# Mutating a nanobody against an Ancylobacter excisionase family protein

The target is an excisionase family DNA binding protein from Ancylobacter.

Target sequence: MRKSPDRIDTETLAYDVNDAMRVLSIGRNKLYDEITAGRLDARKVGRRTVIPRAAIEAWLSNLPRVASTAA

Starting nanobody, numbered sequentially like the target: QVQLQESGGGLVQPGGSLRLSCSASGSISSMVLLGWYRQALGKQRELVANILRDGGTSYIDSVKGRFTISRDNAKNMVYLQMNSLKPEDTAVYFCNAERLLGGAGPLILDYWGQGTQVTVSS

The predicted pose of the binder on its target:
């Protein structure tokens, strides 16, 4: 088992449920609604539910948008 | 409504550094995602870097190790530190903020700045 691959400290690759709720500022029920619907791709790693950063980015990218005009 | 204004662009030699700033007229702490995009002449606007509300960052491969995105919620500022600049980094750089709206279904309200020119001359 390698212990110390170099990784940029500011880059987060995956979020647990509570961190995802906090980062997205959404409730647990809404988060699980999105997971159950298949719109947010969550995985199991051992006993934990994790949400890859890429899944969060894809989810945000696929949401409907209300554009604002550049000033 | 939040207005974004970029500053810090300019002319720089290859290998040089610039720090872009984005000033918001309102709180950025509620934004789910903040980012920098760039658009070179004749090309489509592309993502450069983004940062989630609690600090998770992501970068496109061509800028990893050279660019650092950061935020200061107290000052309502977003920054892009650009080091080891190359001519291919020449572009107009845009600040972007995304607010997640709840209600019946989630949707995104995007805010964009007017852009700041970065020119890396050979």
């Amino acid at each position: 088992m390698r212990k110390s691959p170099d990784r940029i400290d500011t880059e987060t690759l995956a979020y647990d449920v509570n961190d995802a709720m906090r980062v997205l500022s959404i409730g647990r029920n809404k988060l699980y609604d999105e997971i159950t619907a298949g719109r947010l791709d969550a995985r199991k790693v051992g006993r934990r539910t994790v949400i890859p950063r890429a899944a969060i980015e894809a989810w945000l990218s696929n949401l409907p948008r209300v554009a604002s005009t550049a000033a | 409504q939040v207005q974004l204004q970029e500053s810090g662009g300019g002319l720089v030699q290859p290998g040089g550094s610039l720090r872009l700033s984005c000033s918001a007229s309102g709180s950025i702490s509620s934004m789910v995602l903040l980012g920098w995009y760039r658009q070179a002449l004749g090309k489509q606007r592309e993502l450069v870097a983004n940062i989630l509300r609690d600090g998770g960052t992501s970068y496109i491969d061509s800028v990893k190790g050279r660019f650092t995105i950061s935020r200061d919620n107290a000052k309502n500022m977003v920054y892009l530190q650009m080091n080891s600049l190359k001519p291919e980094d020449t572009a107009v750089y845009f600040c972007n903020a995304e607010r997640l709206l709840g209600g019946a279904g989630p949707l995104i309200l995007d805010y964009w700045g007017q852009g700041t020119q970065v020119t890396v001359s050979s």

All structures and binding changes here are a computational model's predictions, not experimental observations.

## Arg53Glu + Ser58Asn + Asp110Tyr

This variant is predicted to bind far worse than the starting design. Originally, binder Arg53 and Ser58 in CDR2 hydrogen-bond to target Ser25 and Glu57, and Asp110 in CDR3 forms a salt bridge with target Arg65. The mutations put all three links at risk, but the variant cannot be placed reliably, so its contacts are unknown. The starting design remains the current lead.

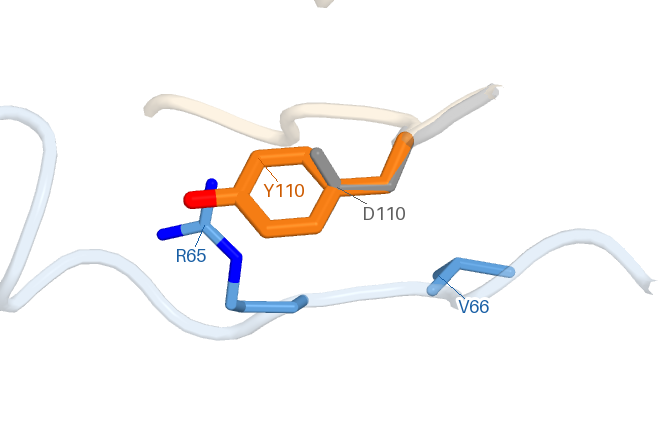
Asp110Tyr overlaid on the earlier pose, with the old side chain gray, the new one orange, and target Arg65 and Val66 blue. Throughout, dashed lines are the polar contacts of just the one model drawn; some don't hold up in repeat predictions, and the text doesn't count them.

## Leu33Arg + Asp54Tyr + Gly56Thr

By the score, this combination is far inferior and is dropped. In the current lead, Leu33 rests on target Leu60, Asp54 lies against target Val23, and the Gly56 backbone hydrogen-bonds to target Arg53. A charge beside nonpolar Leu60 may be costly, though there is no dependable structure to check.

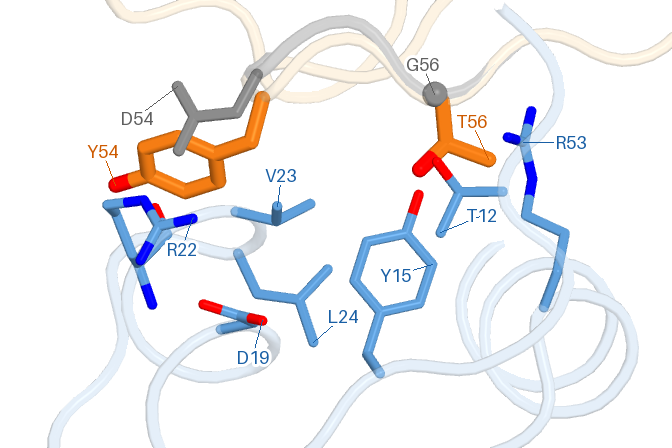
Asp54Tyr and Gly56Thr overlaid on the earlier pose, near target Tyr15, Val23 and Arg53.

## Leu52Phe + Arg53Lys + Leu109Tyr

Predicted binding is far worse, so the current lead stands. Binder Leu52 sits among target Tyr15, Val23, Arg53 and Ile56, binder Arg53 bonds to target Ser25, and Leu109 covers target Val66. Aromatic rings may fit these sites poorly, but the variant's placement is too uncertain to tell.

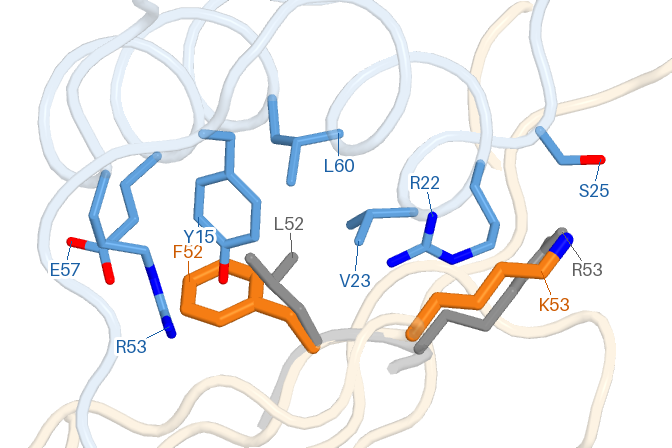
Leu52Phe and Arg53Lys overlaid on the earlier pose, near target Tyr15, Val23 and Ser25.

## Gly55Leu + Gly56Gln + Gly103Tyr + Ile108Tyr

These mutations are far inferior by the score and are discarded. Binder Ile108 lies against target Leu63 and Arg65 while pairing its backbone with target Pro64 and Val66. Tyrosine could disturb that pairing, and replacing three glycines could strain the loops. No trustworthy complex emerges to test either idea.

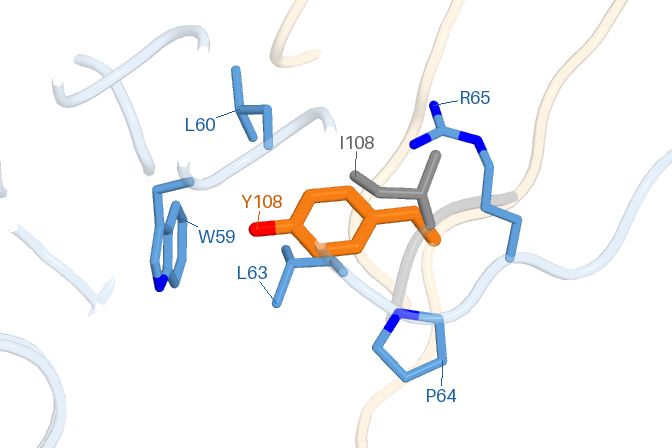
Ile108Tyr overlaid on the earlier pose, near target Leu63, Pro64 and Arg65.

## Pro106Leu

With this single CDR3 mutation, the nanobody is predicted to bind better. Proline contacts target Trp59 and Leu63; leucine keeps both and also reaches Lys30 and Glu34 on a target helix. The longer nonpolar side chain probably helps by covering more of this surface. The variant becomes the current lead.

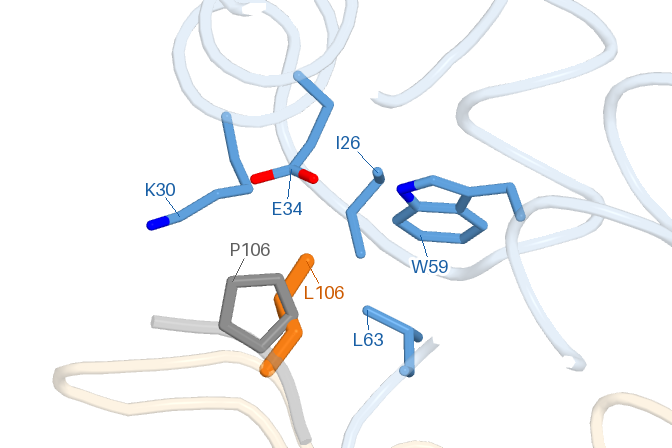
Pro106Leu among target Lys30, Glu34, Trp59 and Leu63.

## Leu33Asn + Tyr59Phe + Leu100Tyr

This variant is predicted to bind far worse than the current lead and is set aside. Binder Leu100 normally contacts target Leu24 and Trp59, Leu33 grazes target Leu60, and Tyr59 has no lasting contact. Making both leucines more polar may suit this hydrophobic patch poorly, although the new binding mode is unresolved.

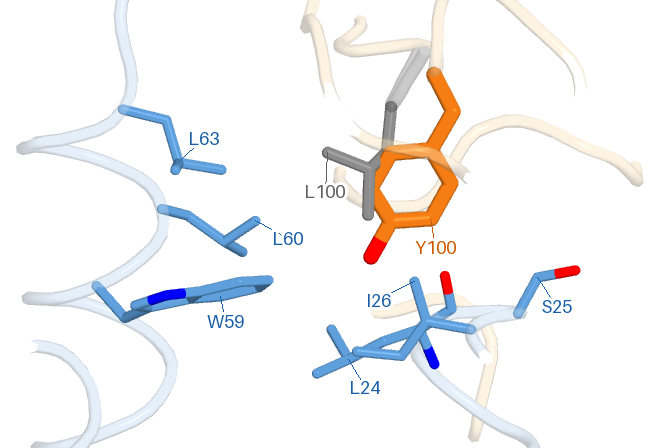
Leu100Tyr overlaid on the earlier pose, near target Leu24, Trp59 and Leu60.

## Ile51Val + Leu52Val + Gly56Leu + Thr57Asn

This CDR2 set is inferior by the score and is not kept. Binder Leu52 contacts target Tyr15, Val23 and Arg53, whereas the shorter valine reaches only Val23. Asn57 loses threonine's hydrogen bond to target Thr10, and binder Asp54 lets go of Tyr15. Leu56 keeps its backbone bond and adds contact with target Leu13, while Val51 only brushes target Arg53. The losses apparently outweigh these gains.

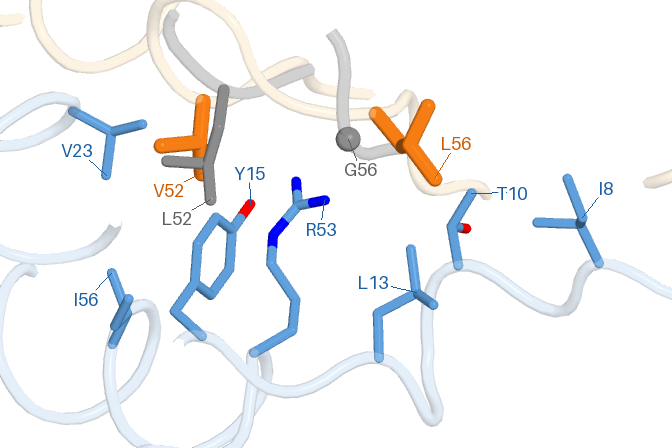
Gly56Leu and Leu52Val with target Leu13, Tyr15, Val23 and Arg53.

## Gly56Ser + Ile108Val + Asp110Glu

Together these mutations are superior by the score, and all are carried forward. Binder Ser56 keeps the backbone bond to target Arg53, adding packing and another hydrogen bond there. Val108 preserves isoleucine's contacts. Glu110 retains the salt bridge to target Arg65, gains backbone bonds with target Val66 and Ser68, and meets target Ala67.

Elsewhere, binder Tyr111 gains contact with Ser68, while Leu100 leaves target Leu24. Adding polar links while preserving the old ones plausibly explains the gain, but no single mutation can be credited.

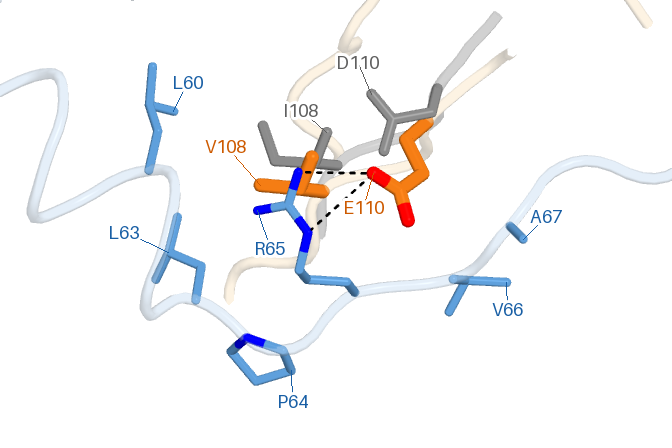
Ile108Val and Asp110Glu along target Leu63 through Ala67.

## Gly55Asn + Glu98Leu + Arg99Lys + Gly105Pro

The variant is predicted to bind better and becomes the current lead. Its contacts do not readily explain why. Binder Leu98 gives up glutamate's salt bridge to target Arg65 and only skims that residue and target Leu60. Asn55 grazes target Asp9, and positions 99 and 105 make no sustained contact before or after.

Binder Ser56 gains a hydrogen bond to target Tyr15, while Glu110 settles against Arg65 but loses its backbone bonds. A change in loop shape or stiffness is one possible cause.

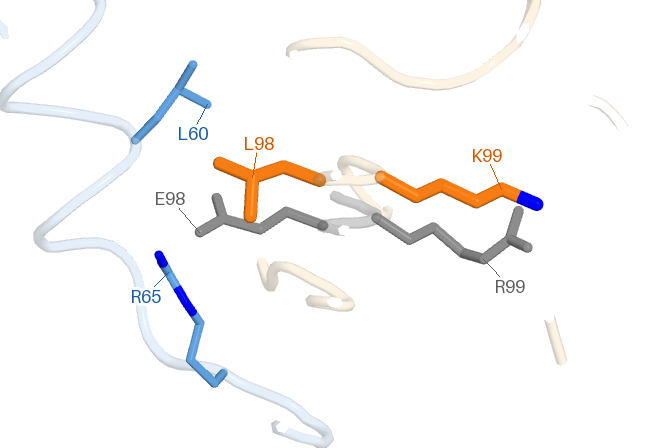
Glu98Leu and Arg99Lys with target Leu60 and Arg65.

## Leu101Asn

Predicted binding is about the same, and the mutation is not adopted. This CDR3 leucine only brushes target Val66, and asparagine makes no lasting contact, which suggests a peripheral position. Elsewhere, binder Ser56 loses its bond to target Tyr15, while binder Arg53 and Leu100 pick up target Arg22 and Leu60.

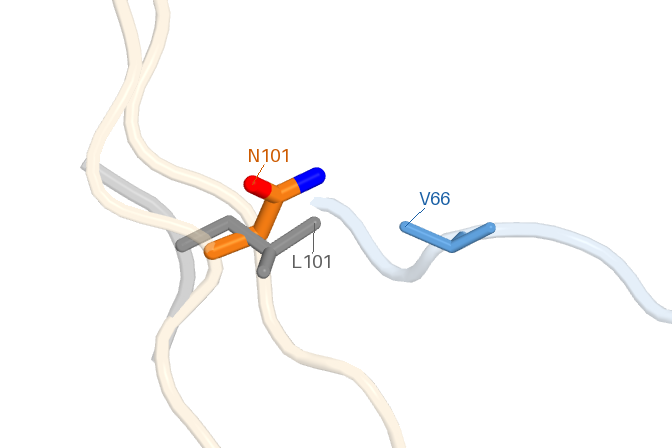
Leu101Asn beside target Val66.

## Val32Ser

By the score, this CDR1 mutation is level with the current lead, which stays. Valine contacts target Leu24 and Leu60; serine keeps only Leu60. Binder Leu98 also settles on Leu60, while Leu52 and Leu106 lose target Val23 and Leu63, respectively. The interface seems to tolerate this modest reshuffling.

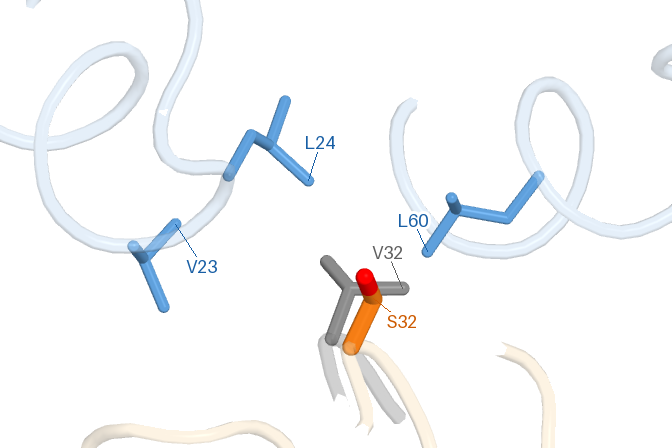
Val32Ser near target Val23, Leu24 and Leu60.

## Ala104Leu

The variant is predicted to bind about equally well. Both alanine and leucine merely graze target Lys30, so the extra nonpolar bulk appears to find no partner. Binder Ser56 again loses its bond to target Tyr15 without evident cost. Alanine is retained.

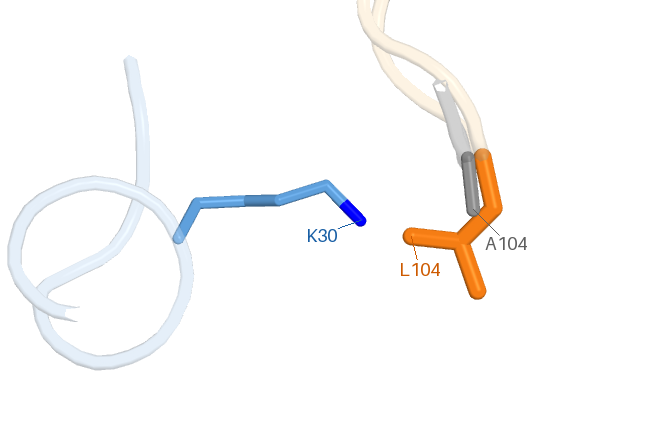
Ala104Leu beside target Lys30.

## Val32Trp + Asn50Asp + Ile51Asp + Leu106Trp

This set is far inferior by the score and is rejected. Binder Asn50 hydrogen-bonds to target Arg53 and Glu57, so aspartate could repel the latter. Asp51 adds another charge, and the tryptophans may crowd the sites at target Leu24 and Trp59. With no reliable placement, these remain guesses.

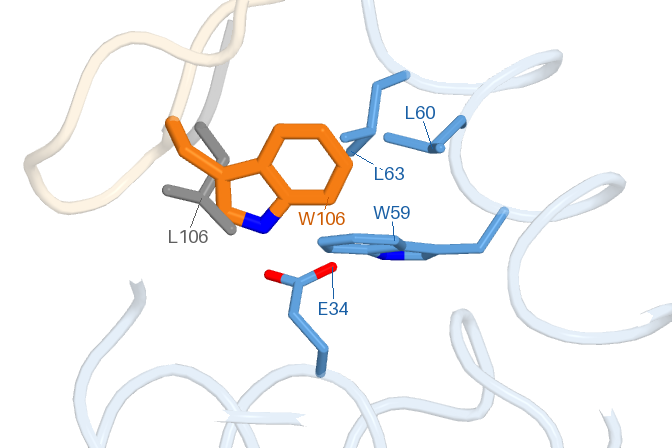
Leu106Trp overlaid on the earlier pose, near target Glu34, Trp59 and Leu63.

## Gly103Ser

Serine here leaves predicted binding essentially unchanged. Both residues hydrogen-bond to target Lys30 through the binder backbone, an interaction that needs no side chain. The current lead keeps glycine.

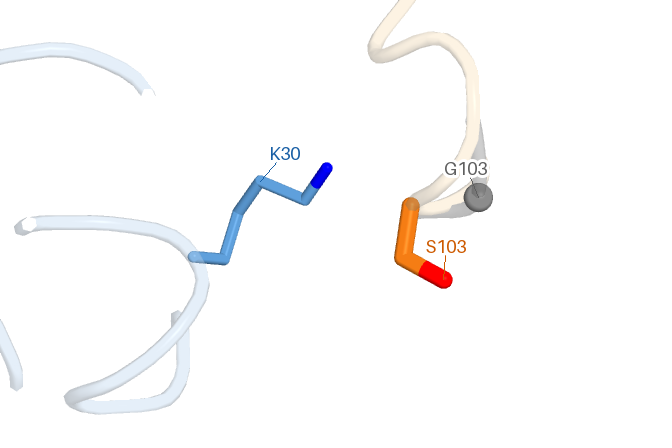
Gly103Ser beside target Lys30.

## Gly103Leu

Leucine is likewise comparable by the score and is not taken forward. The backbone bond to target Lys30 fades to a glancing contact, while binder Arg53 gains a bond to the backbone of target Arg22. The Lys30 bond therefore appears dispensable, or easily offset.

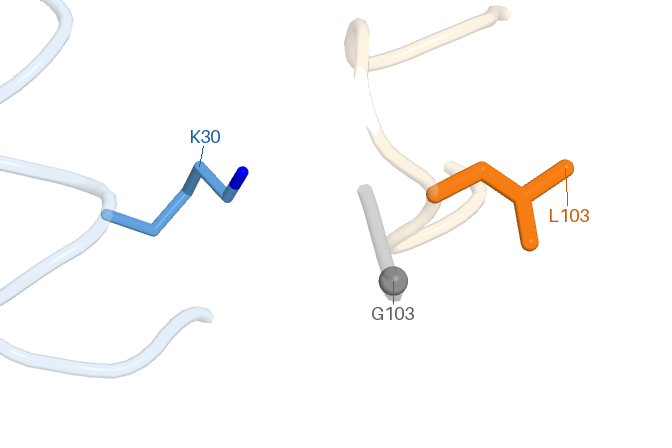
Gly103Leu beside target Lys30.

## Leu52Phe + Asp54Ala + Ser58Asp + Tyr111Ile

This variant is predicted to bind far worse, so the current lead holds. Binder Phe52 keeps leucine's contacts and adds target Ile56 and Glu57. However, Ala54 loses the hydrogen bond and packing with target Tyr15 and scarcely reaches target Val23. Asp58 brings a negative charge close to Glu57, where serine had rested on target Arg53, and Ile111 loses a faint contact with target Thr69. Repulsion and the weakened hold on Tyr15 are plausible causes.

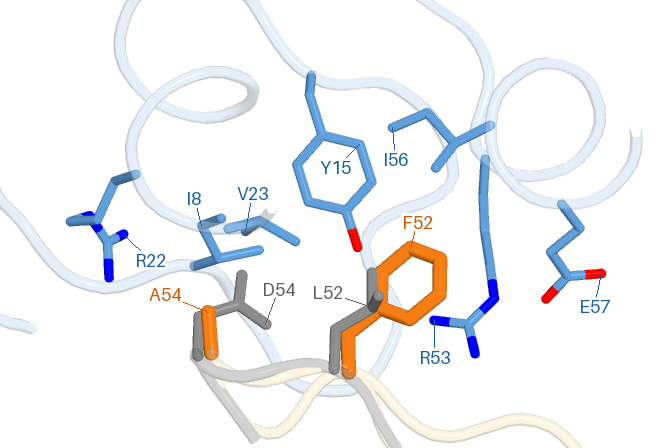
Leu52Phe and Asp54Ala with target Tyr15, Val23, Ile56 and Glu57.

## Leu52Phe + Ser58Thr + Leu100Lys + Leu109Phe

By the score, the combination is far inferior and is dropped. Binder Phe52 trades target Tyr15 for Ile56 and Glu57, Thr58 adds a bond to Glu57, and Phe109 stays on target Val66. Lys100 leaves target Ile26 and Trp59 for Leu24 and Ser25.

Target Arg53 also loses hydrogen bonds with binder Asn50 and the Ser56 backbone. A disturbed CDR2 network and the loss of leucine against Trp59 may both contribute.

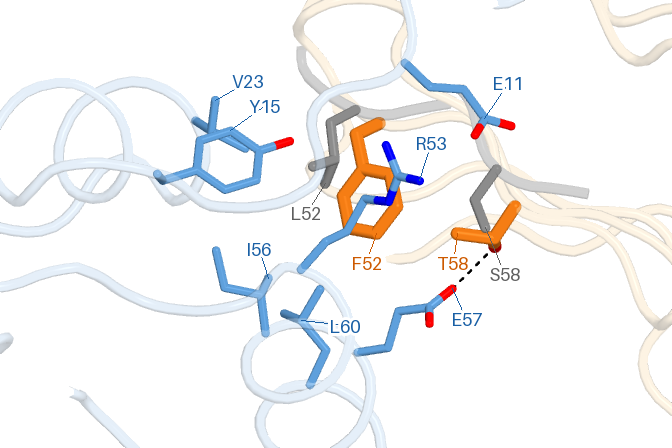
Leu52Phe and Ser58Thr with target Tyr15, Arg53, Ile56 and Glu57.

## Leu52Ser + Ser56Asp + Thr57His + Ser58Met

Far worse binding is predicted, and none of these mutations is kept. Binder Ser52 loses nearly all of leucine's packing. Asp56 keeps the backbone bond to target Arg53 but loses serine's other hydrogen bonds, and His57 no longer pairs with target Thr10. Binder Asp54 swaps target Tyr15 for a salt bridge with target Arg22. That bridge and new packing, including Met58 against target Glu57, apparently cannot compensate.

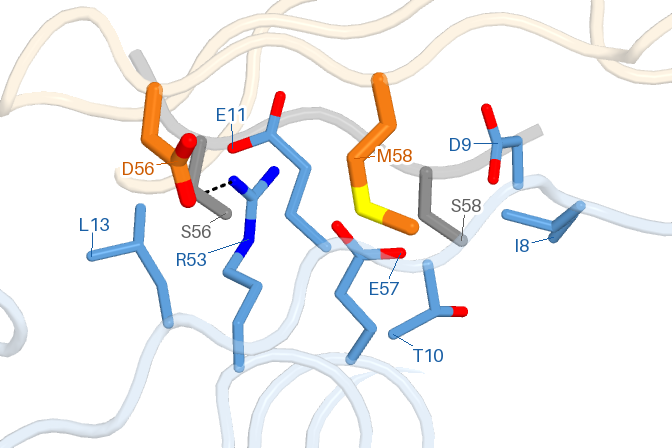
Ser56Asp and Ser58Met with target Thr10, Leu13, Arg53 and Glu57.

## The final design

The best design carries Gly55Asn + Gly56Ser + Glu98Leu + Arg99Lys + Gly105Pro + Pro106Leu + Ile108Val + Asp110Glu. It is predicted to bind far better than the starting nanobody, and its interface is modelled with confidence.

Final sequence: QVQLQESGGGLVQPGGSLRLSCSASGSISSMVLLGWYRQALGKQRELVANILRDNSTSYIDSVKGRFTISRDNAKNMVYLQMNSLKPEDTAVYFCNALKLLGGAPLLVLEYWGQGTQVTVSS

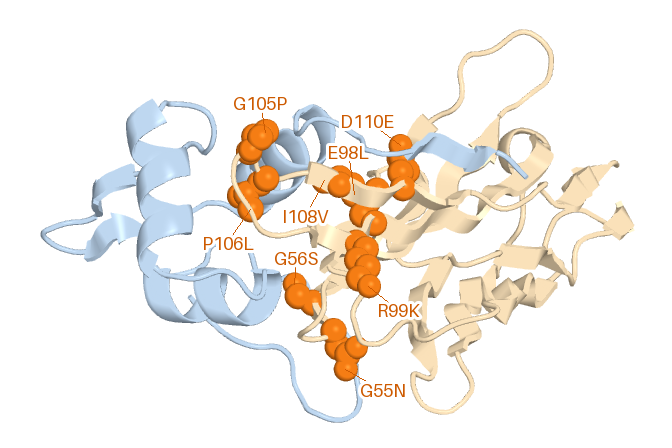
The final complex, with the target pale blue, the binder pale orange and the mutated side chains as orange spheres.

## What this target wants from a binder

In CDR3, the predictions favor aliphatic side chains: Leu100 against target Ile26 and Trp59, and Leu106 against target Glu34, Trp59 and Leu63. Only Pro106Leu shows a benefit in isolation. Binder Leu107, Val108 and Leu109 follow the target's Leu63 to Val66 segment, with backbone pairing at position 108, and an acidic residue at 110 meets target Arg65.

In CDR2, they favor leucine at 52, surrounded by compact polar residues. Binder Asn50, Asp54, Ser56 and Thr57 form a hydrogen-bond network with target Thr10, Thr12, Tyr15, Arg53 and Glu57, while binder Arg53 reaches target Ser25. Binder positions 32, 101, 103 and 104 tolerate the single mutations tried but gain nothing from them.

The predictions argue against replacing binder Leu52, putting bulk at 56, placing negative charge beside target Glu57, or making binder Leu100 polar or charged. Each warning comes from variants with several mutations, so the blame on any one position remains an inference.